Scientist: A lysine on one of the target's helices meets two different loops of our nanobody. The target is an HNH endonuclease signature motif containing protein from Bacillota.

Target sequence: MLFYDGHKIYMNGDYPAIFLDGENYHVHRLEWQKYNGEIPEGYVIHHKDENKLNWSIENLELLTRGEHIKRHKDVVKRPGVKVIARKGKHKVIFNSIKEAAKFCETHTSCIQKIFKNKQRTANGWFFERG

Starting nanobody, numbered sequentially along the chain: QVQLQESGGGLVQAGGSLRLSCAASGYTFSSYVNGWYRQAPGKEREFVAAIYPGGGTNYADSVKGRFTISRDNAKNTVYLQMNSLKPEDTAVYYCAARSLLRRRYAYWGQGTQVTVSS

Co-folded model of the target and the binder:
Amino acid sequence: MLFYDGHKIYMNGDYPAIFLDGENYHVHRLEWQKYNGEIPEGYVIHHKDENKLNWSIENLELLTRGEHIKRHKDVVKRPGVKVIARKGKHKVIFNSIKEAAKFCETHTSCIQKIFKNKQRTANGWFFERG
Amino acid sequence: QVQLQESGGGLVQAGGSLRLSCAASGYTFSSYVNGWYRQAPGKEREFVAAIYPGGGTNYADSVKGRFTISRDNAKNTVYLQMNSLKPEDTAVYYCAARSLLRRRYAYWGQGTQVTVSS
Repeated sequence: MLFYDGHKIYMNGDYPAIFLDGENYHVHRLEWQKYNGEIPEGYVIHHKDENKLNWSIENLELLTRGEHIKRHKDVVKRPGVKVIARKGKHKVIFNSIKEAAKFCETHTSCIQKIFKNKQRTANGWFFERG
Repeated sequence: QVQLQESGGGLVQAGGSLRLSCAASGYTFSSYVNGWYRQAPGKEREFVAAIYPGGGTNYADSVKGRFTISRDNAKNTVYLQMNSLKPEDTAVYYCAARSLLRRRYAYWGQGTQVTVSS
């Protein structure tokens, strides 16, 4: 059971919050305000390590909504080649050949040979492009 | 029971300095935001400065660089150091307090007059 300033913490979506007088207050926003003052309109408080349970002041920063959106896009900016792997009844989808090779315990070169119809399986897995 | 009492107001020449004090009782500073507001004759009460429990501060644009809010937790006292005073700083200055969880200040002092002559 976690508390913030003597108030029980609940989850409000993905964010730790306290509930008082019918309102939710996100803990990371309260913590930032304690040390830095009022949050200006149009700004949000970002978790530097992307861990929403880590509201330590060192992990918090003030960003405009535009900066915050860019920060999230940079995290997901390079989707790899989609790979579908099948073994028996199991179907797994990977975002890259590298991830598929690691999980299926084979080499990327084997998967590429399968895509080129030069090999049927690798370590018992069938592969196709998604 | 929360009580706030301002002191340190008075008459001062333009360019001069004053230090306002606000003695507080009935709450702990760890949970409260303390603020200063002012009201000149015929004008609405306006925000001057605030200090948050961890030391964060906010200032009105009209006083940035000239006024400094501070707090002494051992004395339960909030201060407003006012430097480079101008005639337009003439007003009744009010000390106020609110919970961090509230936007509205619930507790107000009676006010202290500051008069800046040219």

How do they fit together?

Colleague: That lysine is the target's Lys34. In the binder's CDR2, Gly54, Gly55 and Gly56 hydrogen-bond to it backbone to backbone, with Tyr52 packed alongside. From CDR3, Leu100 touches it too, Leu101 lies in a largely hydrophobic patch, and Arg102 pairs with the target's Asp21. All structures and binding effects here are computed, with no experimental test.

Scientist: Is the effect of G54D with G56D on affinity positive, negative, or null?

Colleague: Strongly negative, as predicted. The glycines bond to the backbone of target Lys34, and Gly56 also to Tyr35, but the mutant has no reliable pose. Carboxylates may be unwelcome beside the backbone carbonyls at a helix end.

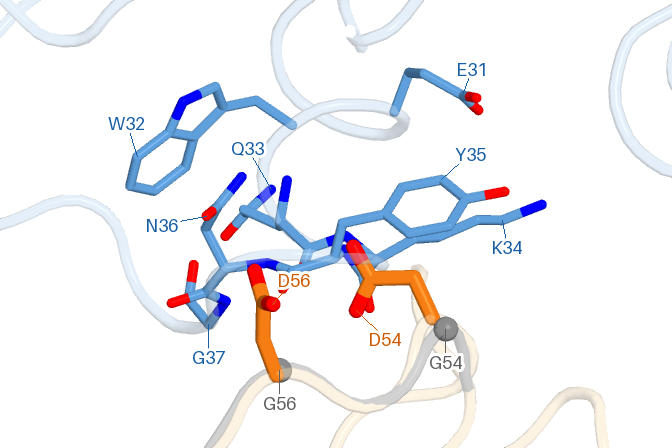
G54D and G56D laid onto the earlier pose near Lys34 and Tyr35, with old side chains gray, new ones orange and target residues blue. In every panel, a dashed line is a polar contact in that particular model; some don't hold up in repeat predictions, and the text doesn't count them.

Scientist: Does N58R strengthen or weaken the complex?

Colleague: It is predicted to weaken it. Asn58 in CDR2 rests on target Gly37 and Glu38 and bonds to the Glu38 backbone. With arginine the placement becomes uncertain, so its length may outweigh any attraction to the glutamate.

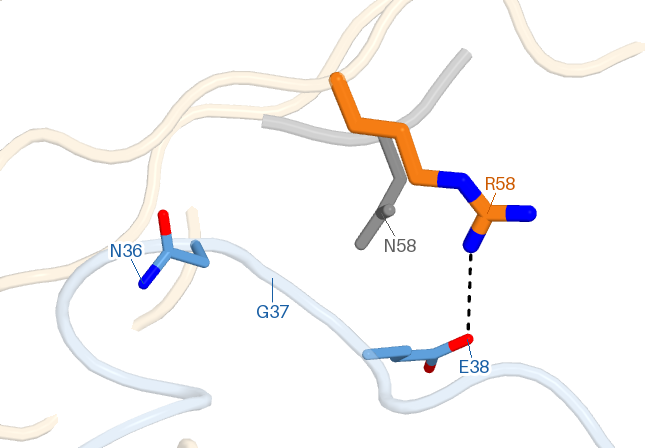
N58R beside target Gly37 and Glu38.

Scientist: I'm thinking about Y52D with G55A. Worth it?

Colleague: Probably not; binding is predicted to fall sharply. The Tyr52 ring covers target Gln33, Lys34 and Gly37, and no dependable pose remains. Aspartate offers much less packing surface, though alanine could also disturb the backbone at Gly55.

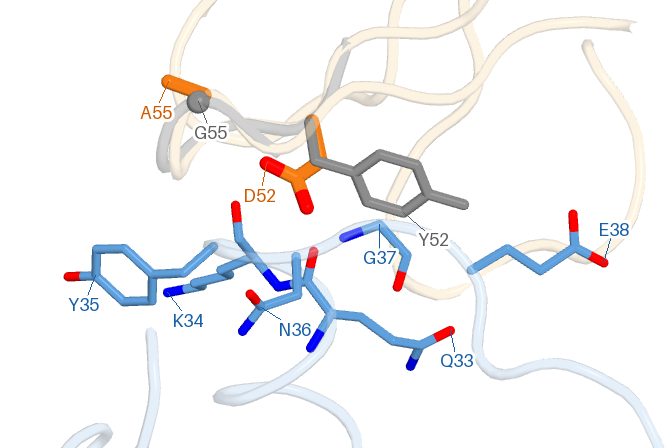
Y52D and G55A laid onto the earlier pose near target Gln33, Lys34 and Gly37.

Scientist: What's the binding outcome of Y52F with P53W?

Colleague: A predicted reduction, with no clear docking. Phenylalanine keeps the ring but loses the hydroxyl, while bulky tryptophan replaces a proline that only grazes target Lys34 and may shape CDR2. Either could be responsible.

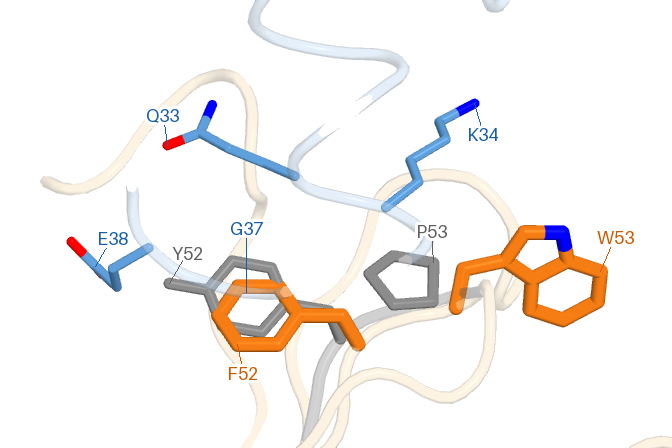
Y52F and P53W near target Gln33, Lys34 and Gly37.

Scientist: Is G54L with L100P positive, negative, or null?

Colleague: Negative in the prediction, and the pose is unresolved. Both positions contact target Lys34, and Leu100 also packs against Leu30. Proline might shrink that contact and constrain CDR3, but its effect can't be separated from the new leucine's.

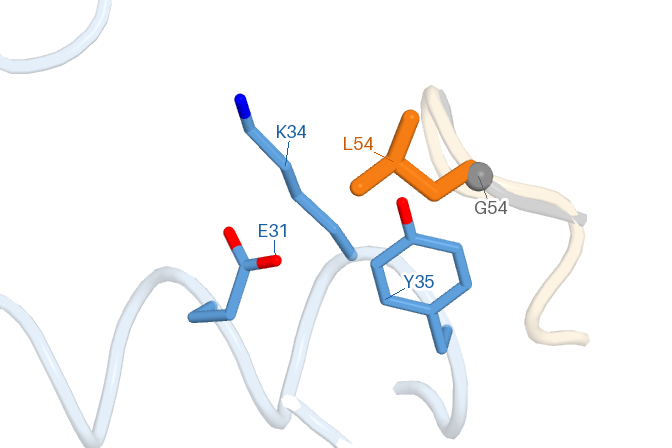
G54L laid onto the earlier pose beside target Lys34 and Tyr35.

Scientist: Does G54K strengthen or weaken the complex?

Colleague: It strengthens it in the model. Binder Lys54 keeps the backbone bond to target Lys34, adds packing against Lys34 and Tyr35, and hydrogen-bonds to Tyr35. A flexible chain with a polar tip seems to use surface that glycine leaves bare. This becomes the baseline.

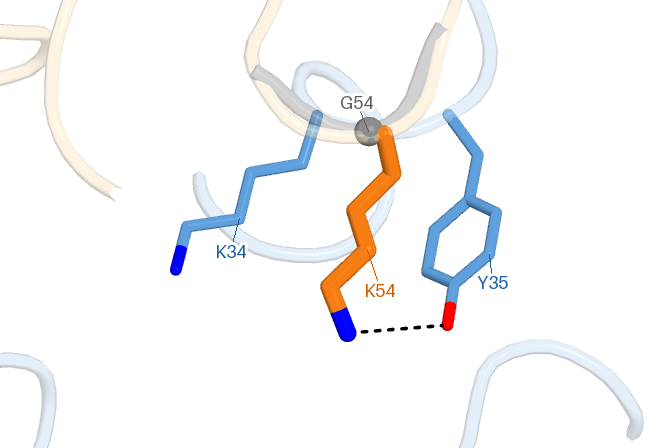
G54K beside target Lys34 and Tyr35.

Scientist: Would Y52H be worth it?

Colleague: Probably not; weaker binding is expected. Histidine packs against the same target residues and adds a hydrogen bond to the Gln33 backbone, while binder Arg98 gains a salt bridge to Glu38. Those contacts don't explain the loss, though the smaller ring may cover the site less well.

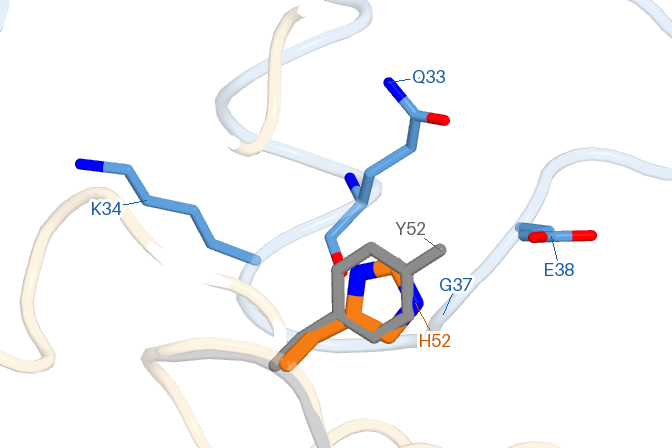
Y52H near target Gln33, Lys34 and Gly37.

Scientist: What's the binding outcome of N58T?

Colleague: No meaningful shift is predicted. Threonine loses contact with target Gly37 but keeps the packing and backbone bond at Glu38, so either small polar residue seems adequate. The baseline keeps Asn58.

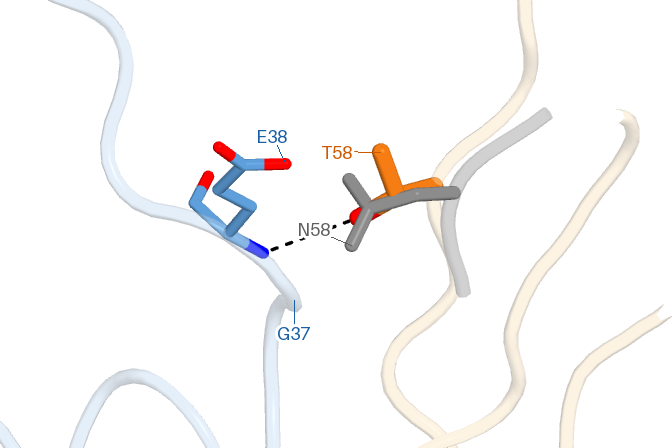
N58T beside target Gly37 and Glu38.

Scientist: Is S31T with L100M positive, negative, or null?

Colleague: Positive, by the prediction. Position 31 in CDR1 makes no lasting target contact before or after, and Met100 packs against target Leu30 and Lys34 as leucine does. Flexible methionine may fit more snugly, but neither mutation is isolated. Both join the baseline.

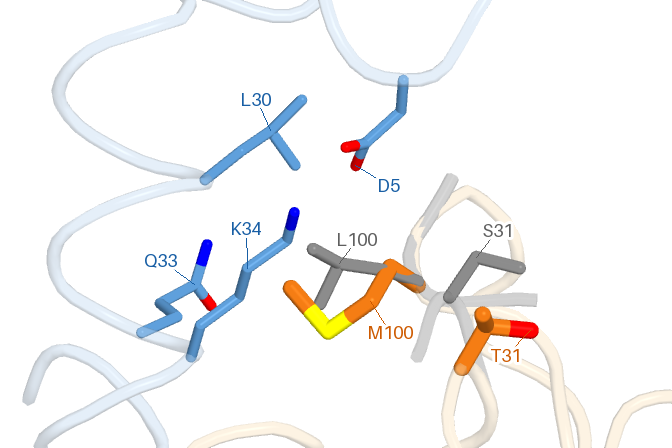
L100M and S31T, shown with target Leu30 and Lys34.

Scientist: Does Y52E strengthen or weaken the complex?

Colleague: It is predicted to weaken it greatly, leaving no credible pose. Glutamate replaces the ring lying over target Gln33, Lys34 and Gly37. The nearby lysine's positive charge apparently can't compensate for lost packing.

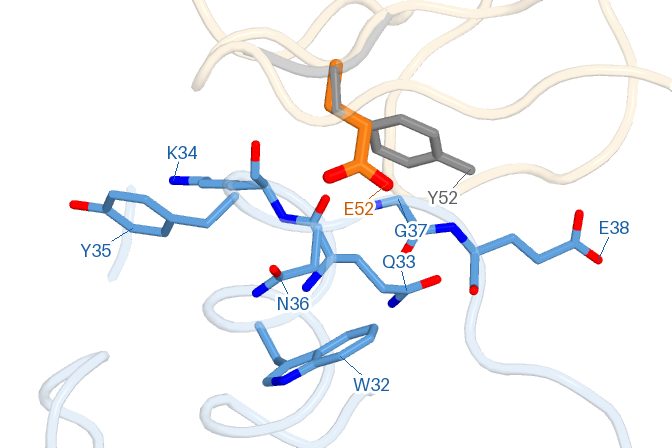
Y52E laid onto the earlier pose near target Gln33, Lys34 and Gly37.

Scientist: How about K54I with R102F? Worth it?

Colleague: Probably not; a large drop in binding is predicted. Ile54 keeps the backbone bond and the packing on target Lys34 and Tyr35. Phe102 trades the salt bridge with Asp21 for contact with Leu20. That lost charge pair is the likelier cause, although isoleucine may contribute.

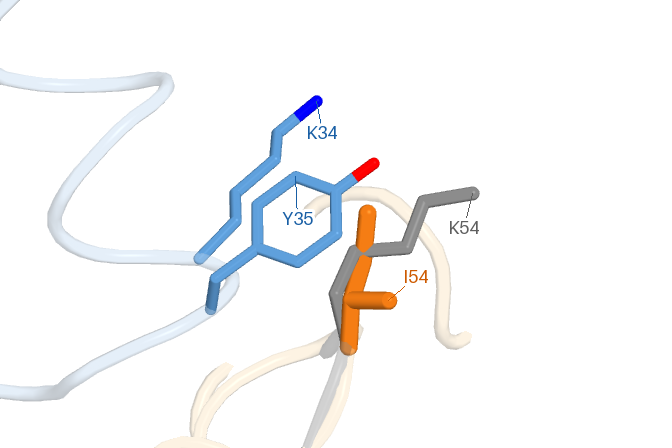
K54I beside target Lys34 and Tyr35.

Scientist: What's the binding outcome of G55F with G56L?

Colleague: A large predicted reduction, with no settled placement. These glycines hold the binder's backbone against that of target Lys34 and Tyr35. Bulky side chains could obstruct that approach or forbid the loop's shape.

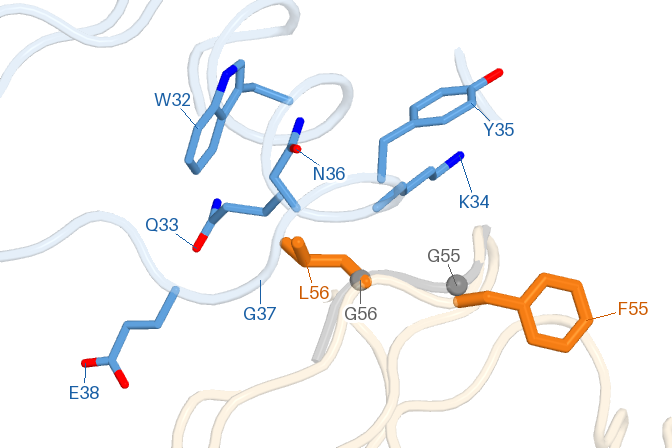
G55F and G56L laid onto the earlier pose near target Lys34 and Tyr35.

Scientist: Is Y52K positive, negative, or null?

Colleague: Strongly negative in the model, and the docking is uncertain. Like glutamate, lysine lacks a flat face to lay over target Gln33, Lys34 and Gly37, which suggests that neither charge substitutes for the ring.

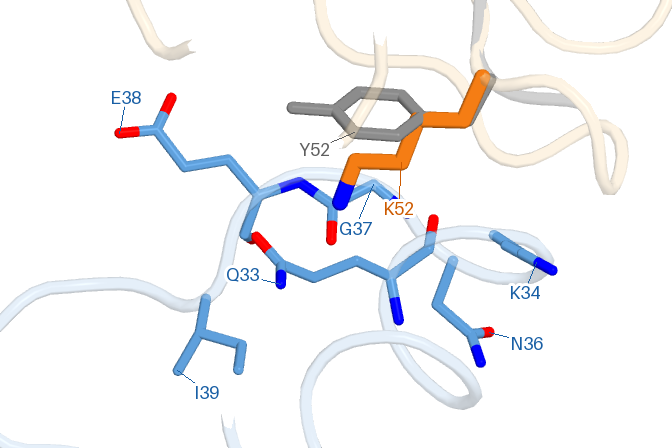
Y52K laid onto the earlier pose near target Gln33, Lys34 and Gly37.

Scientist: Does N58T with Y105F strengthen or weaken the complex?

Colleague: It is expected to strengthen it. Thr58 again holds target Glu38, and position 105 in CDR3 has no persistent target contact either way. Binder Arg103, however, gains a hydrogen bond to the Asn24 backbone. N58T alone is neutral on the earlier baseline, so Phe105 may help indirectly by positioning CDR3, but that is an inference. Both are carried forward.

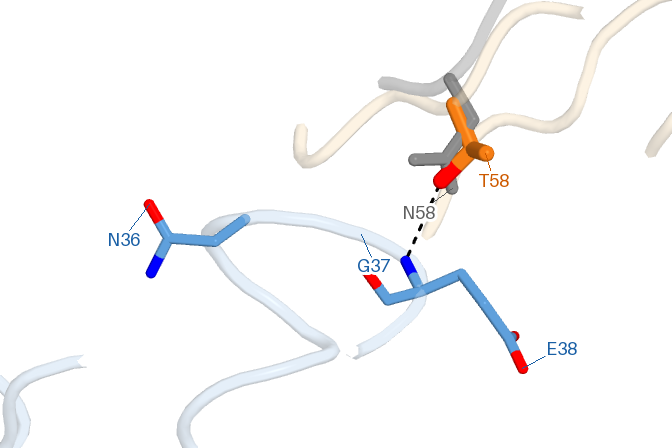
N58T near target Asn36, Gly37 and Glu38.

Scientist: I'm considering Y52R with T57V. Worth it?

Colleague: Probably not; predicted binding falls steeply, and no pose is trustworthy. Thr57 only brushes target Asn36 and Gly37, and valine is similar in size. I suspect the loss of Tyr52's packing more, given the single mutants there.

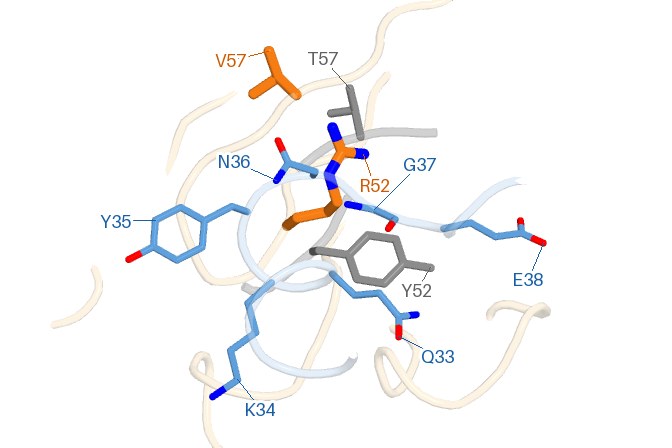
Y52R and T57V beside the target stretch from Gln33 to Glu38.

Scientist: What's the binding outcome of K54W with T58N?

Colleague: A large predicted reduction, without a convincing pose. Asparagine at 58 bonds to target Glu38 in earlier baselines, so suspicion falls on tryptophan, which may be too bulky where lysine lies along Lys34 and Tyr35.

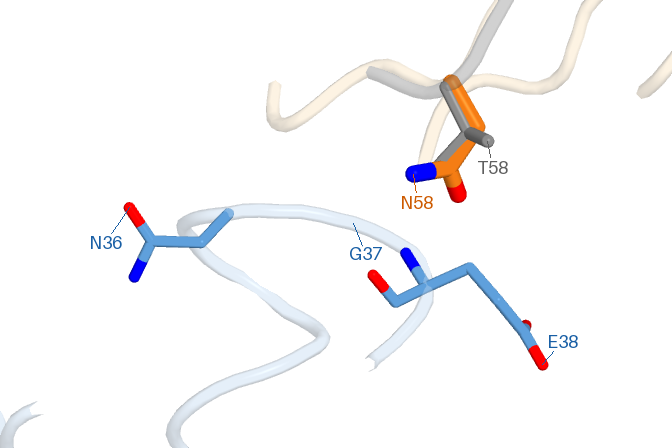
T58N laid onto the earlier pose near target Gly37 and Glu38.

Scientist: Is Y52L with P53Y positive, negative, or null?

Colleague: Strongly negative, as modelled, with no well-defined docking. Tyr52 and Pro53 both pack against target Lys34 in the baseline. Leucine is hydrophobic but not flat, and replacing proline may loosen the loop; either could matter.

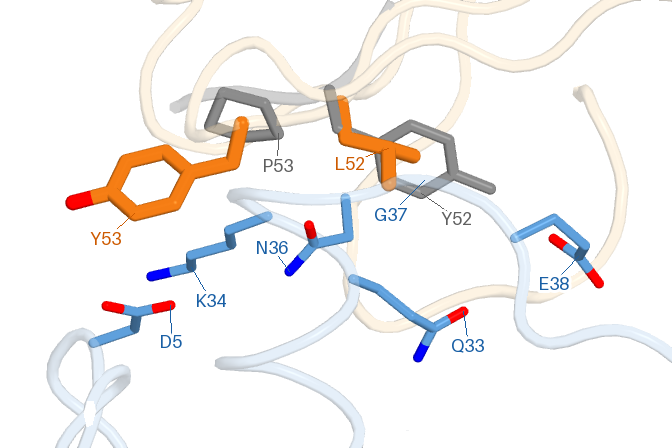
Y52L and P53Y laid onto the earlier pose near target Gln33, Lys34 and Gly37.

Scientist: Does T58Y strengthen or weaken the complex?

Colleague: It weakens it greatly in the prediction. Tyr58 still touches target Glu38, and Tyr52 now does too, but the bond to the Glu38 backbone disappears, as does binder Arg103's bond to Asn24. The large ring may shift the whole binder.

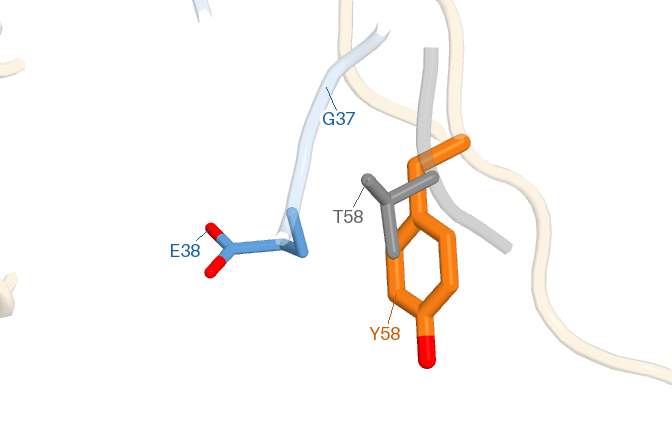
T58Y beside target Gly37 and Glu38.

Scientist: Which design is best overall?

Colleague: The one carrying S31T, G54K, N58T, L100M and Y105F. It is predicted to bind far better than the start, with moderate confidence in its interface.

Final sequence: QVQLQESGGGLVQAGGSLRLSCAASGYTFSTYVNGWYRQAPGKEREFVAAIYPKGGTTYADSVKGRFTISRDNAKNTVYLQMNSLKPEDTAVYYCAARSMLRRRFAYWGQGTQVTVSS

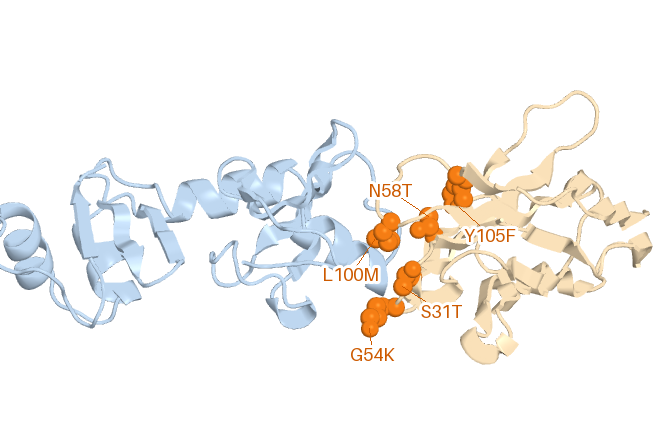
The final complex, with the target pale blue, the binder pale orange and the side chains that differ from the start as orange spheres.

Scientist: So what does this target want from a binder?

Colleague: The predictions favor a CDR2 that hugs the backbone of target Lys34 and Tyr35, with tyrosine at 52, flexible lysine at 54 and a small polar residue at 58 bonding to Glu38. They also favor keeping Pro53, Gly55 and Gly56, though these change only in double mutants.

In CDR3, the favored design has Met100 against target Leu30 and Lys34, and the never-mutated Leu101 among His7, Ile18, Leu20, Tyr25 and Leu30. Arg102 pairs with Asp21, while Arg103 pairs with Glu23, bonds to Asn24 and packs against Tyr25. Thr31 and Phe105 come along without steady target contacts.

The predictions argue against replacing Tyr52, especially with a charged residue, and against long or bulky side chains at 58. More tentatively, they disfavor acids or large rings at 54 to 56 and giving up the charge at 102.